The starting design was a 94-residue minibinder, with three helices and a long loop laid against the peptidase S59 domain of rat nuclear pore complex protein Nup98-Nup96.

Target sequence: KVGYYTIPSMDDLAKITNEKGECIVSDFTIGRKGYGSIYFEGDVNLTNLNLDDIVHIRRKEVIVYVDDNQKPPVGEGLNRKAEVTLDGVWPTDKTSRCLIKSPDRLADINYEGRLEAVSRKQGAQFKEYRPETGSWVFKVSHF

Starting binder sequence: QPVVRTPEEEAVVAKYKAEWRSLRRAIDSIKEARAADGNLPFFIKISDDEDDADAMSFEEFEEDKKEFLDIVRKIYKLYPEHFTEENIAILKNN

This is the structural model for those sequences.
């Protein structure tokens, strides 16, 4: 998909894949330039995973495993502990129809507190908000 | 800088916001069903996307809309029982 990347790169993943088609990587990242990324610590078995179908990174939104029938047990594939970073996350001022990016204005409305509450409500552990890039960072135990 | 749109473009954005709300209800129904079965919600999302459309150029809005509808069509194929006739009409007319 356009703008998506992996670390290791897709070319490097092909080199790691053995003759049986098995692909196990350490510290895997899948991201979308300008939107965000998902980091998986430790060994991740990518064998036969269709990353384009599994991972969707949009503005202020992440989806991993839309299809329950393809979602593996917890700890397998990408259904595991992960750290998600979503970039470009700023609120819209309804009156001016502009994004609110000023750190002082973001502090005035406690936007970080809003992100923490949203993270907690959806079962994620809030880690950080970086107003300069609009980066909302949270951890999940699985998807 | 405030986004400037023609009246025709504003009408398109307003129509999408109504359609988005309707489709989002189907998505929420799926999330509730998955939670009731002991599954975690598969969407993590911060807020109401319709306000974000106000800060987009019309070109950006149309690309975002297309991407959203493509994802919802995949979800419809997987969970058709959660989509009303209104929802299906929205997907067909876009």
């Amino acid at each position: 998909k356009v703008g998506y990347y992996t670390i290791p790169s897709m070319d490097d993943l092909a080199k790691i894949t053995n003759e049986k088609g098995e692909c196990i990587v350490s510290d895997f990242t899948i991201g979308r330039k300008g939107y965000g990324s998902i980091y998986f610590e430790g060994d991740v078995n990518l064998t036969n995973l269709n990353l384009d179908d599994i991972v969707h990174i949009r503005r202020k939104e992440v989806i991993v495993y839309v299809d329950d029938n393809q979602k593996p047990p917890v700890g397998e594939g990408l259904n595991r502990k992960a750290e998600v970073t979503l970039d470009g996350v700023w609120p819209t001022d309804k009156t001016s129809r502009c994004l609110i990016k000023s750190p002082d204005r973001l502090a005035d409305i406690n936007y970080e507190g809003r992100l923490e509450a949203v993270s907690r409500k959806q079962g994620a552990q809030f880690k950080e908000y970086r107003p300069e890039t609009g980066s909302w960072v949270f951890k999940v135990s699985h998807f | 800088q405030p986004v400037v749109r023609t009246p025709e473009e504003e009408a398109v954005v307003a129509k999408y916001k109504a359609e988005w709300r309707s489709l989002r209800r189907a998505i929420d129904s799926i999330k509730e069903a998955r939670a009731a079965d002991g599954n975690l919600p598969f969407f993590i999302k911060i807020s109401d996307d319709e306000d974000d459309a106000d800060a987009m150029s019309f070109e950006e809005f149309e690309e975002d809309k297309k991407e959203f509808l493509d994802i919802v069509r995949k979800i419809y194929k997987l969970y058709p029982e959660h989509f009303t006739e209104e929802n299906i009409a929205i997907l067909k007319n876009n």

The loop ran along a target strand, where binder Ile44 and Ile46 made backbone hydrogen bonds to target Val62 and Lys60. Their side chains reached a hydrophobic patch that included target Leu115, Trp136 and Phe138. Aspartates on the binder's second helix paired with target Lys60, Lys94 and Arg97, while its third helix stretched from target Arg32 and Arg58 to Val66 and Asp67. All structures and effects described here came from computational prediction of the interface, and none was measured.

Step 1 made p.Glu67Asp, shortening a third-helix side chain that formed a salt bridge with target Arg32. The mutation was predicted to be neutral, and the starting design remained the incumbent, the best design so far. Aspartate kept the bridge and also touched target Arg58, which suggests that either acid could reach this basic patch.

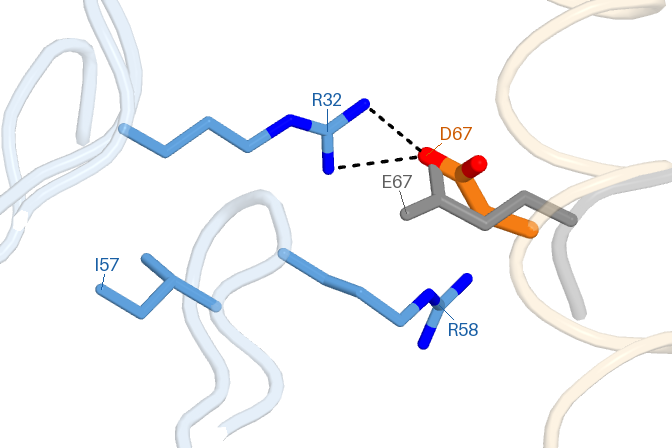
Binder p.Glu67Asp near target Arg32 and Arg58, with the old side chain in gray, the new one in orange and target residues in blue. Each close-up shows one of several predicted models, with close polar atoms joined by dashes; the description keeps to bonds found in a majority of the models.

Step 2, p.Leu78Ala, trimmed a leucine that rested against target Val66 and Asp67 at the end of the third helix. The predicted effect was positive, and this design became the incumbent. Alanine retained the contact with target Asp67, while binder Asp51 gained one with target Thr92. A smaller residue with a strong preference for helices may have let the binder settle more comfortably.

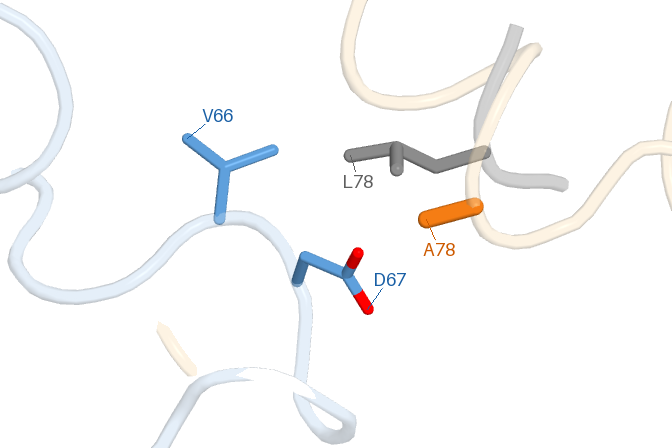
Binder p.Leu78Ala beside target Val66 and Asp67.

Step 3 introduced p.Lys45Tyr in the long loop, where the lysine lay against target Glu61 and hydrogen-bonded through its backbone to target Gln122. It was predicted to be harmless, but brought no gain and was not kept. The tyrosine met target Lys60, Val118 and Trp136, while binder Ile44 lost side-chain contacts, so the loop may simply have traded one set of interactions for another.

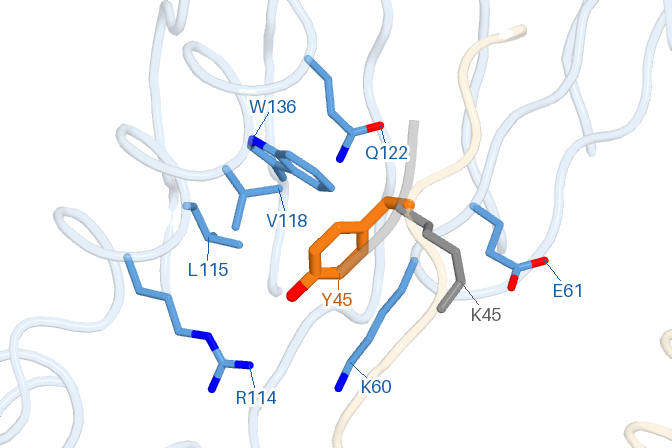
Binder p.Lys45Tyr with target Lys60, Glu61, Val118, Gln122 and Trp136.

In step 4, p.Ile44Pro replaced the residue that paired with the backbone of target Val62 and touched target Gln122, Trp136 and Phe138. Predicted binding was about the same, and the incumbent stayed. Proline, which has no amide hydrogen to donate, only grazed the strand, and binder Ile46 also lost its backbone bond. New contacts, including one from binder Phe42 to target Val66, perhaps compensated.

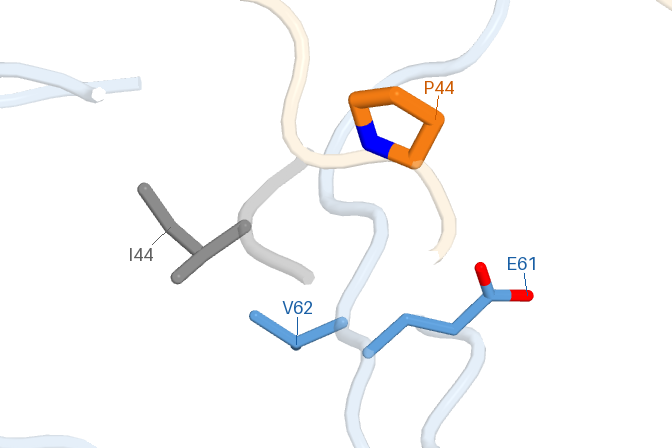
Binder p.Ile44Pro near target Glu61 and Val62, with the old binder laid onto the new pose.

Step 5 combined p.Pro41Tyr + p.Ile44Asn + p.Ala78His. The proline had brushed target Gln122, the isoleucine had paired with target Val62, and the alanine had touched target Asp67. The set was predicted to be neutral and was dropped. Tyrosine spread across target Gln122, Gly123, Val140, His142 and Phe143, and histidine hydrogen-bonded to target Asp67, but asparagine made little contact. Gains and losses may have cancelled.

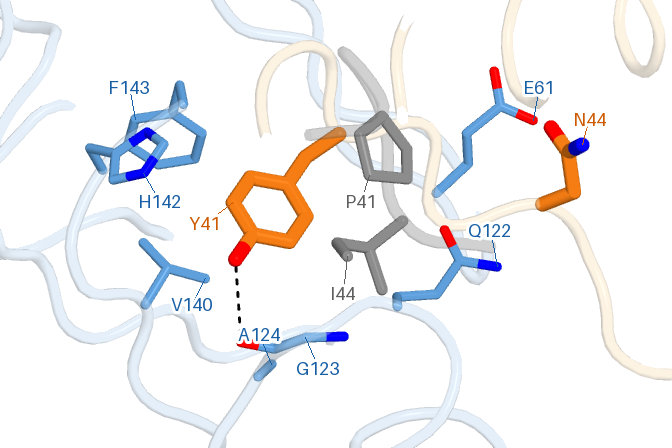
Binder p.Pro41Tyr + p.Ile44Asn with target Glu61, Gln122, Gly123, His142 and Phe143.

Step 6 brought p.Phe43Leu + p.Glu67Asp + p.Tyr79Asn. In the incumbent, the phenylalanine leaned on target Ile63, the glutamate bridged target Arg32 and Arg58, and the tyrosine hydrogen-bonded to target Asp68. This design was predicted to bind slightly more tightly, and all three mutations were carried forward. Leucine touched target Glu61 and Ile63, aspartate preserved the bridges, and asparagine scarcely reached target Val66. No single mutation can take the credit, although p.Glu67Asp alone had been neutral earlier.

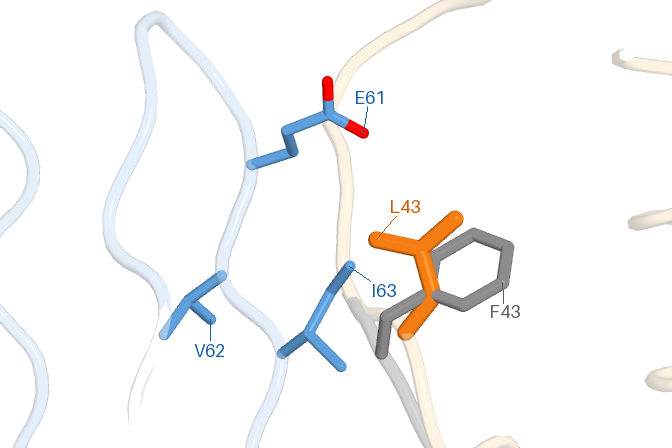
Binder p.Phe43Leu against target Glu61, Val62 and Ile63.

Step 7, p.Ala78Asn, changed an alanine that now sat against both target Val66 and Asp67. It was predicted to be deleterious and was discarded. Asparagine kept only the contact with target Asp67. Its polar amide is a poor partner for valine, and it favors helices less than alanine does. Either could have mattered, though polar histidine had been tolerated here alongside other mutations.

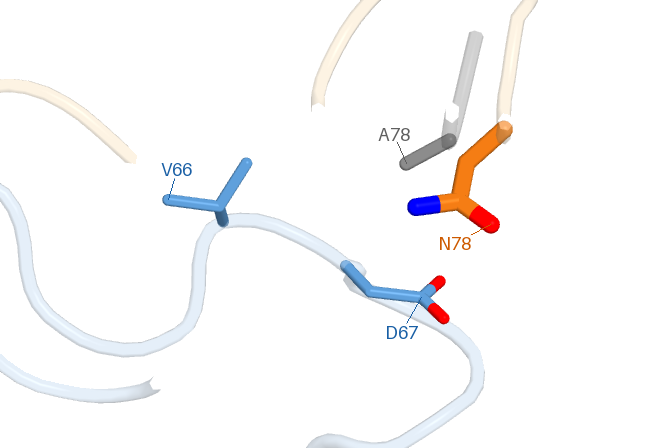
Binder p.Ala78Asn next to target Val66 and Asp67.

Step 8 applied p.Trp20Thr + p.Ile44Leu + p.Asp67Glu. The tryptophan had no lasting target contact, the isoleucine engaged target Val62 and Phe138, and the aspartate bridged target Arg32 and Arg58. The predicted effect was negligible, leaving the incumbent in place. Threonine stayed off the interface, leucine kept the backbone bond and the hydrophobic contact, and glutamate held the same bridges. The conservative replacements apparently did much the same jobs as their predecessors.

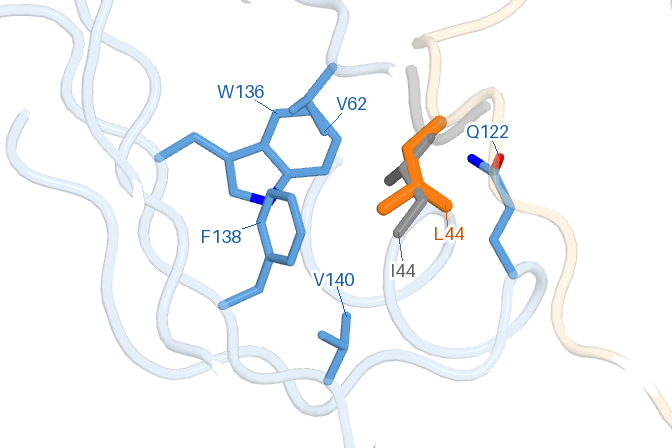
Binder p.Ile44Leu among target Val62, Gln122, Trp136 and Phe138.

Step 9 made p.Leu40Pro at a loop position lying against target His142. The mutation was predicted to be slightly helpful and joined the incumbent. Proline kept that contact, while binder Arg34 gained a hydrogen bond to the backbone of target Phe143 and binder Phe42 reached target Val66. Because proline restricts the backbone, it may have steadied a useful loop shape.

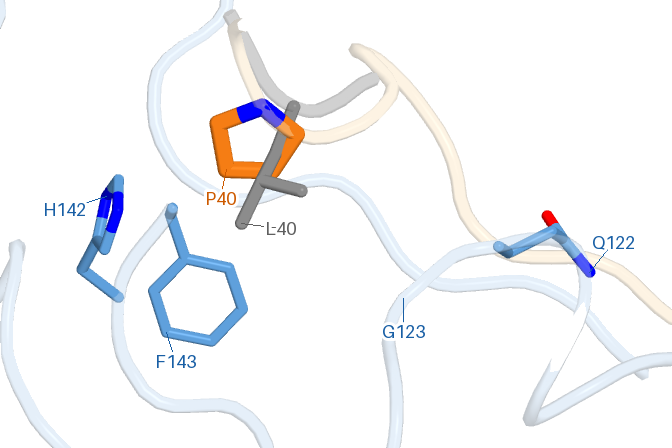
Binder p.Leu40Pro near target Gln122, Gly123, His142 and Phe143.

Step 10, p.Asp48Glu, lengthened a loop residue that had no consistent partner on the target. The variant was predicted to bind more weakly and was set aside. Glutamate found no partner either. Contacts shifted elsewhere, including loss of the salt bridge from binder Arg24 to target Glu61, but nothing at the mutated site explained the result.

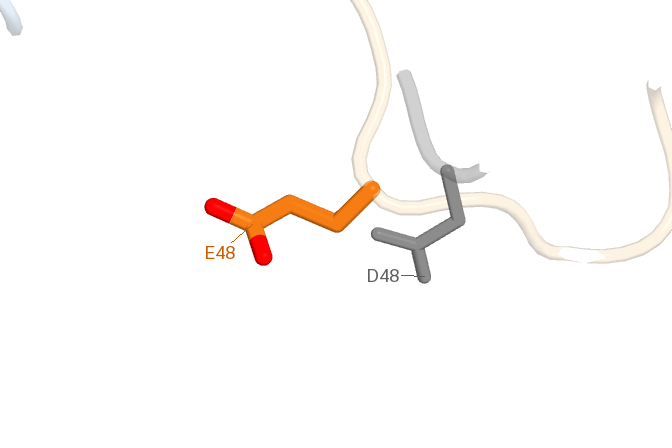
Binder p.Asp48Glu, with no target residue close enough to be drawn.

Step 11 joined p.Lys45Tyr + p.Asp48Glu + p.Ile71Leu. The lysine had contacted target Glu61 and Gln122, the aspartate had been free of the target, and the third-helix isoleucine had lain against target Arg58. Together they were predicted to be neutral, and none was retained. Tyrosine kept the lysine's contacts, glutamate approached the like-charged target Glu61, and leucine moved to target His56 and Ile63. The accompanying mutations seem to have offset the cost of p.Asp48Glu.

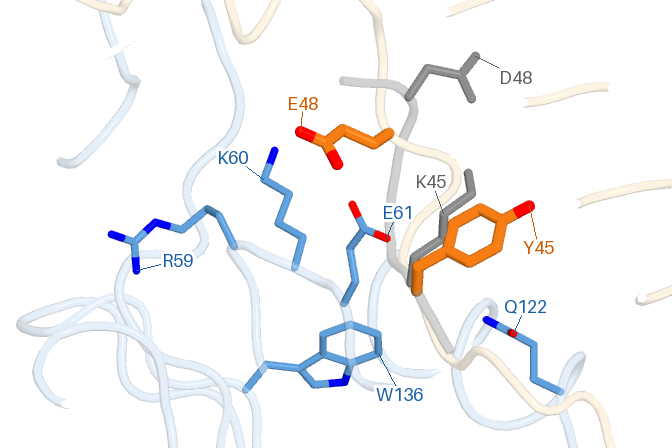
Binder p.Lys45Tyr + p.Asp48Glu with target Arg59, Lys60, Glu61 and Gln122.

Step 12 took p.Lys45Tyr alone, again replacing the lysine beside target Glu61 and Gln122. Predicted binding hardly moved, so the incumbent stood. Tyrosine still rested on target Glu61 and kept the backbone hydrogen bond to target Gln122. A bond made by the main chain does not require a particular side chain, which may help explain this position's tolerance.

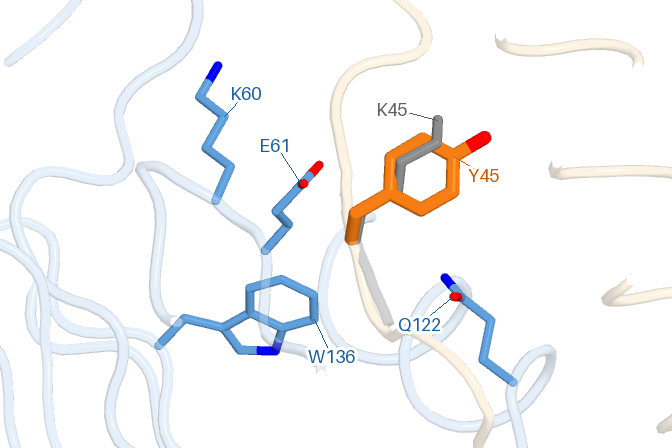
Binder p.Lys45Tyr beside target Lys60, Glu61, Gln122 and Trp136.

In step 13, p.Phe68Met removed a third-helix aromatic ring that lay against target Arg58. The predicted effect was negative, and phenylalanine stayed. Methionine still touched the arginine, so contact alone did not seem sufficient. A flat ring can stack with a guanidinium group in a cation–π interaction, which a flexible methionine probably could not replace.

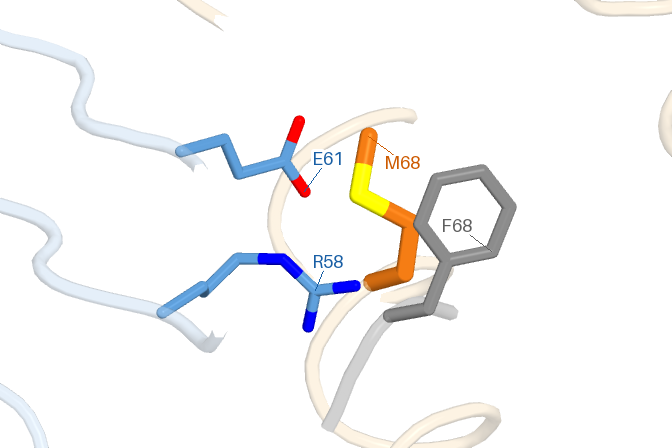
Binder p.Phe68Met near target Arg58 and Glu61.

Step 14, p.Asp51Lys, reversed a second-helix charge that was by then only lightly in touch with target Thr92 and Lys94. It was predicted to be slightly harmful and was not adopted. Lysine made fuller contact with both, but binder Arg34 lost its salt bridge to target Asp68. Adding positive charge beside a target lysine may have outweighed the closer fit.

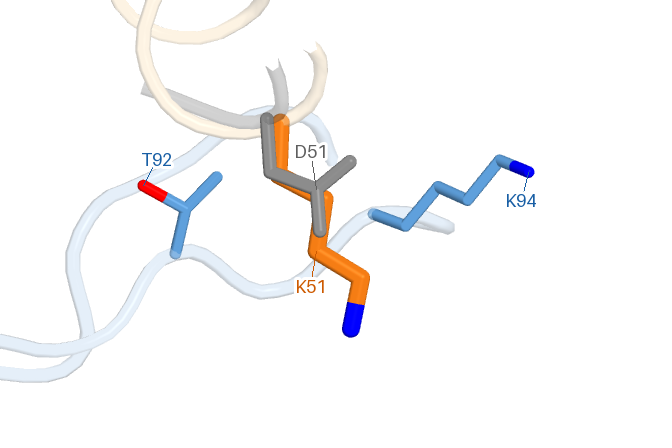
Binder p.Asp51Lys beside target Thr92 and Lys94.

Step 15 combined p.Asp64Trp + p.Ile71Asp + p.Asn79Val. The aspartate had formed a salt bridge with target Arg58, the isoleucine had flanked that arginine, and the asparagine had hydrogen-bonded to the backbone of target Val66. The design was predicted to bind far more weakly and was rejected. Tryptophan made no stable contact, the new aspartate hydrogen-bonded to target His56 and touched Arg58, and valine met target Asp67. Losing a salt bridge while putting a charge in a hydrophobic position is a plausible cause, but the three effects cannot be separated.

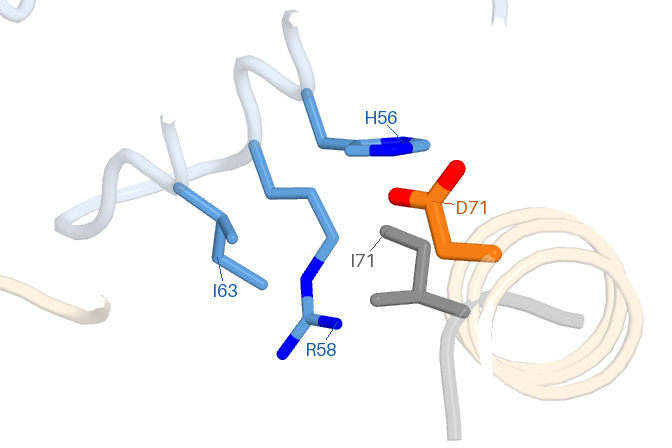
Binder p.Ile71Asp with target His56, Arg58 and Ile63.

Step 16 made p.Phe42Val in the loop, where the ring covered target Ile63 and Val66. This was predicted to be deleterious, and the incumbent was unchanged. Valine instead lay against target Phe143 and paired with its backbone, while binder Pro40 left target His142. The shorter side chain probably could not span the original hydrophobic surface, and the new hydrogen bond did not appear to make up for it.

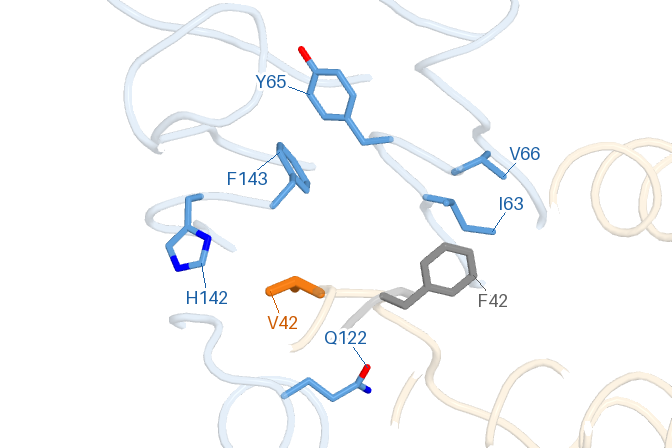
Binder p.Phe42Val among target Ile63, Val66, His142 and Phe143.

Step 17, p.Gln1Leu, altered the binder's amino terminus, which only skimmed target Cys98. The mutation was predicted to be neutral and was left out. Leucine made similarly faint contact with target Arg97 and Cys98, as might be expected of a loosely held chain end.

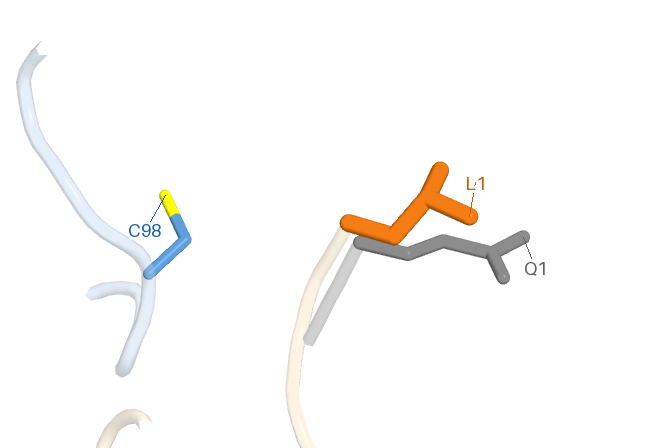
Binder p.Gln1Leu near target Cys98.

The best design overall was the incumbent from step 9, carrying p.Leu40Pro + p.Phe43Leu + p.Glu67Asp + p.Leu78Ala + p.Tyr79Asn. It was predicted to bind far more tightly than the starting design, and its interface was modelled with confidence.

Final binder sequence: QPVVRTPEEEAVVAKYKAEWRSLRRAIDSIKEARAADGNPPFLIKISDDEDDADAMSFEEFEEDKKDFLDIVRKIYKANPEHFTEENIAILKNN

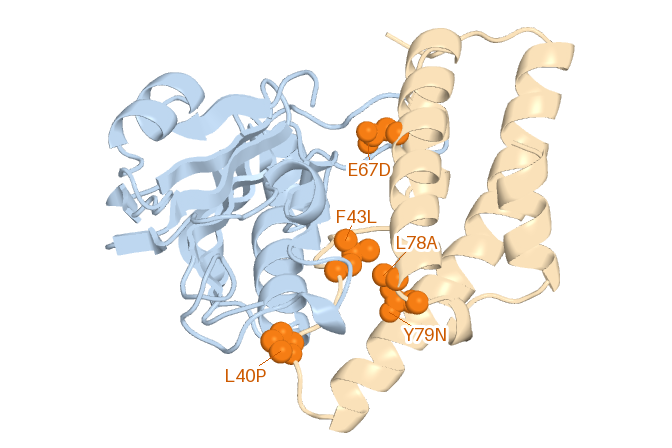
The whole final complex, with the target in pale blue, the binder in pale orange and the side chains that differ from the start as orange spheres.

For this target, the predictions favored a binder loop running along target Lys60 to Ile63, with a large hydrophobic ring at binder position 42 and, slightly, proline at 40. Binder Ile46 sat against target Leu115, Val118 and Trp136, though it was never varied. Binder positions 44 and 45 were more forgiving than their contacts suggested.

On the third helix, the favored arrangement surrounded target Arg58 with an aromatic ring at binder position 68, an acid at 64 and a hydrophobic residue at 71, the latter two supported only by combined mutations. Either acid at binder position 67 could reach target Arg32, and alanine was preferred to leucine or asparagine at binder position 78. An acidic second helix complemented the basic surface around target Lys60 and Lys94. The predictions argued against shrinking binder Phe42, removing the ring of binder Phe68, placing a positive charge at binder position 51, lengthening binder Asp48 on its own, or stripping away the acid and the hydrophobic residue beside target Arg58 together.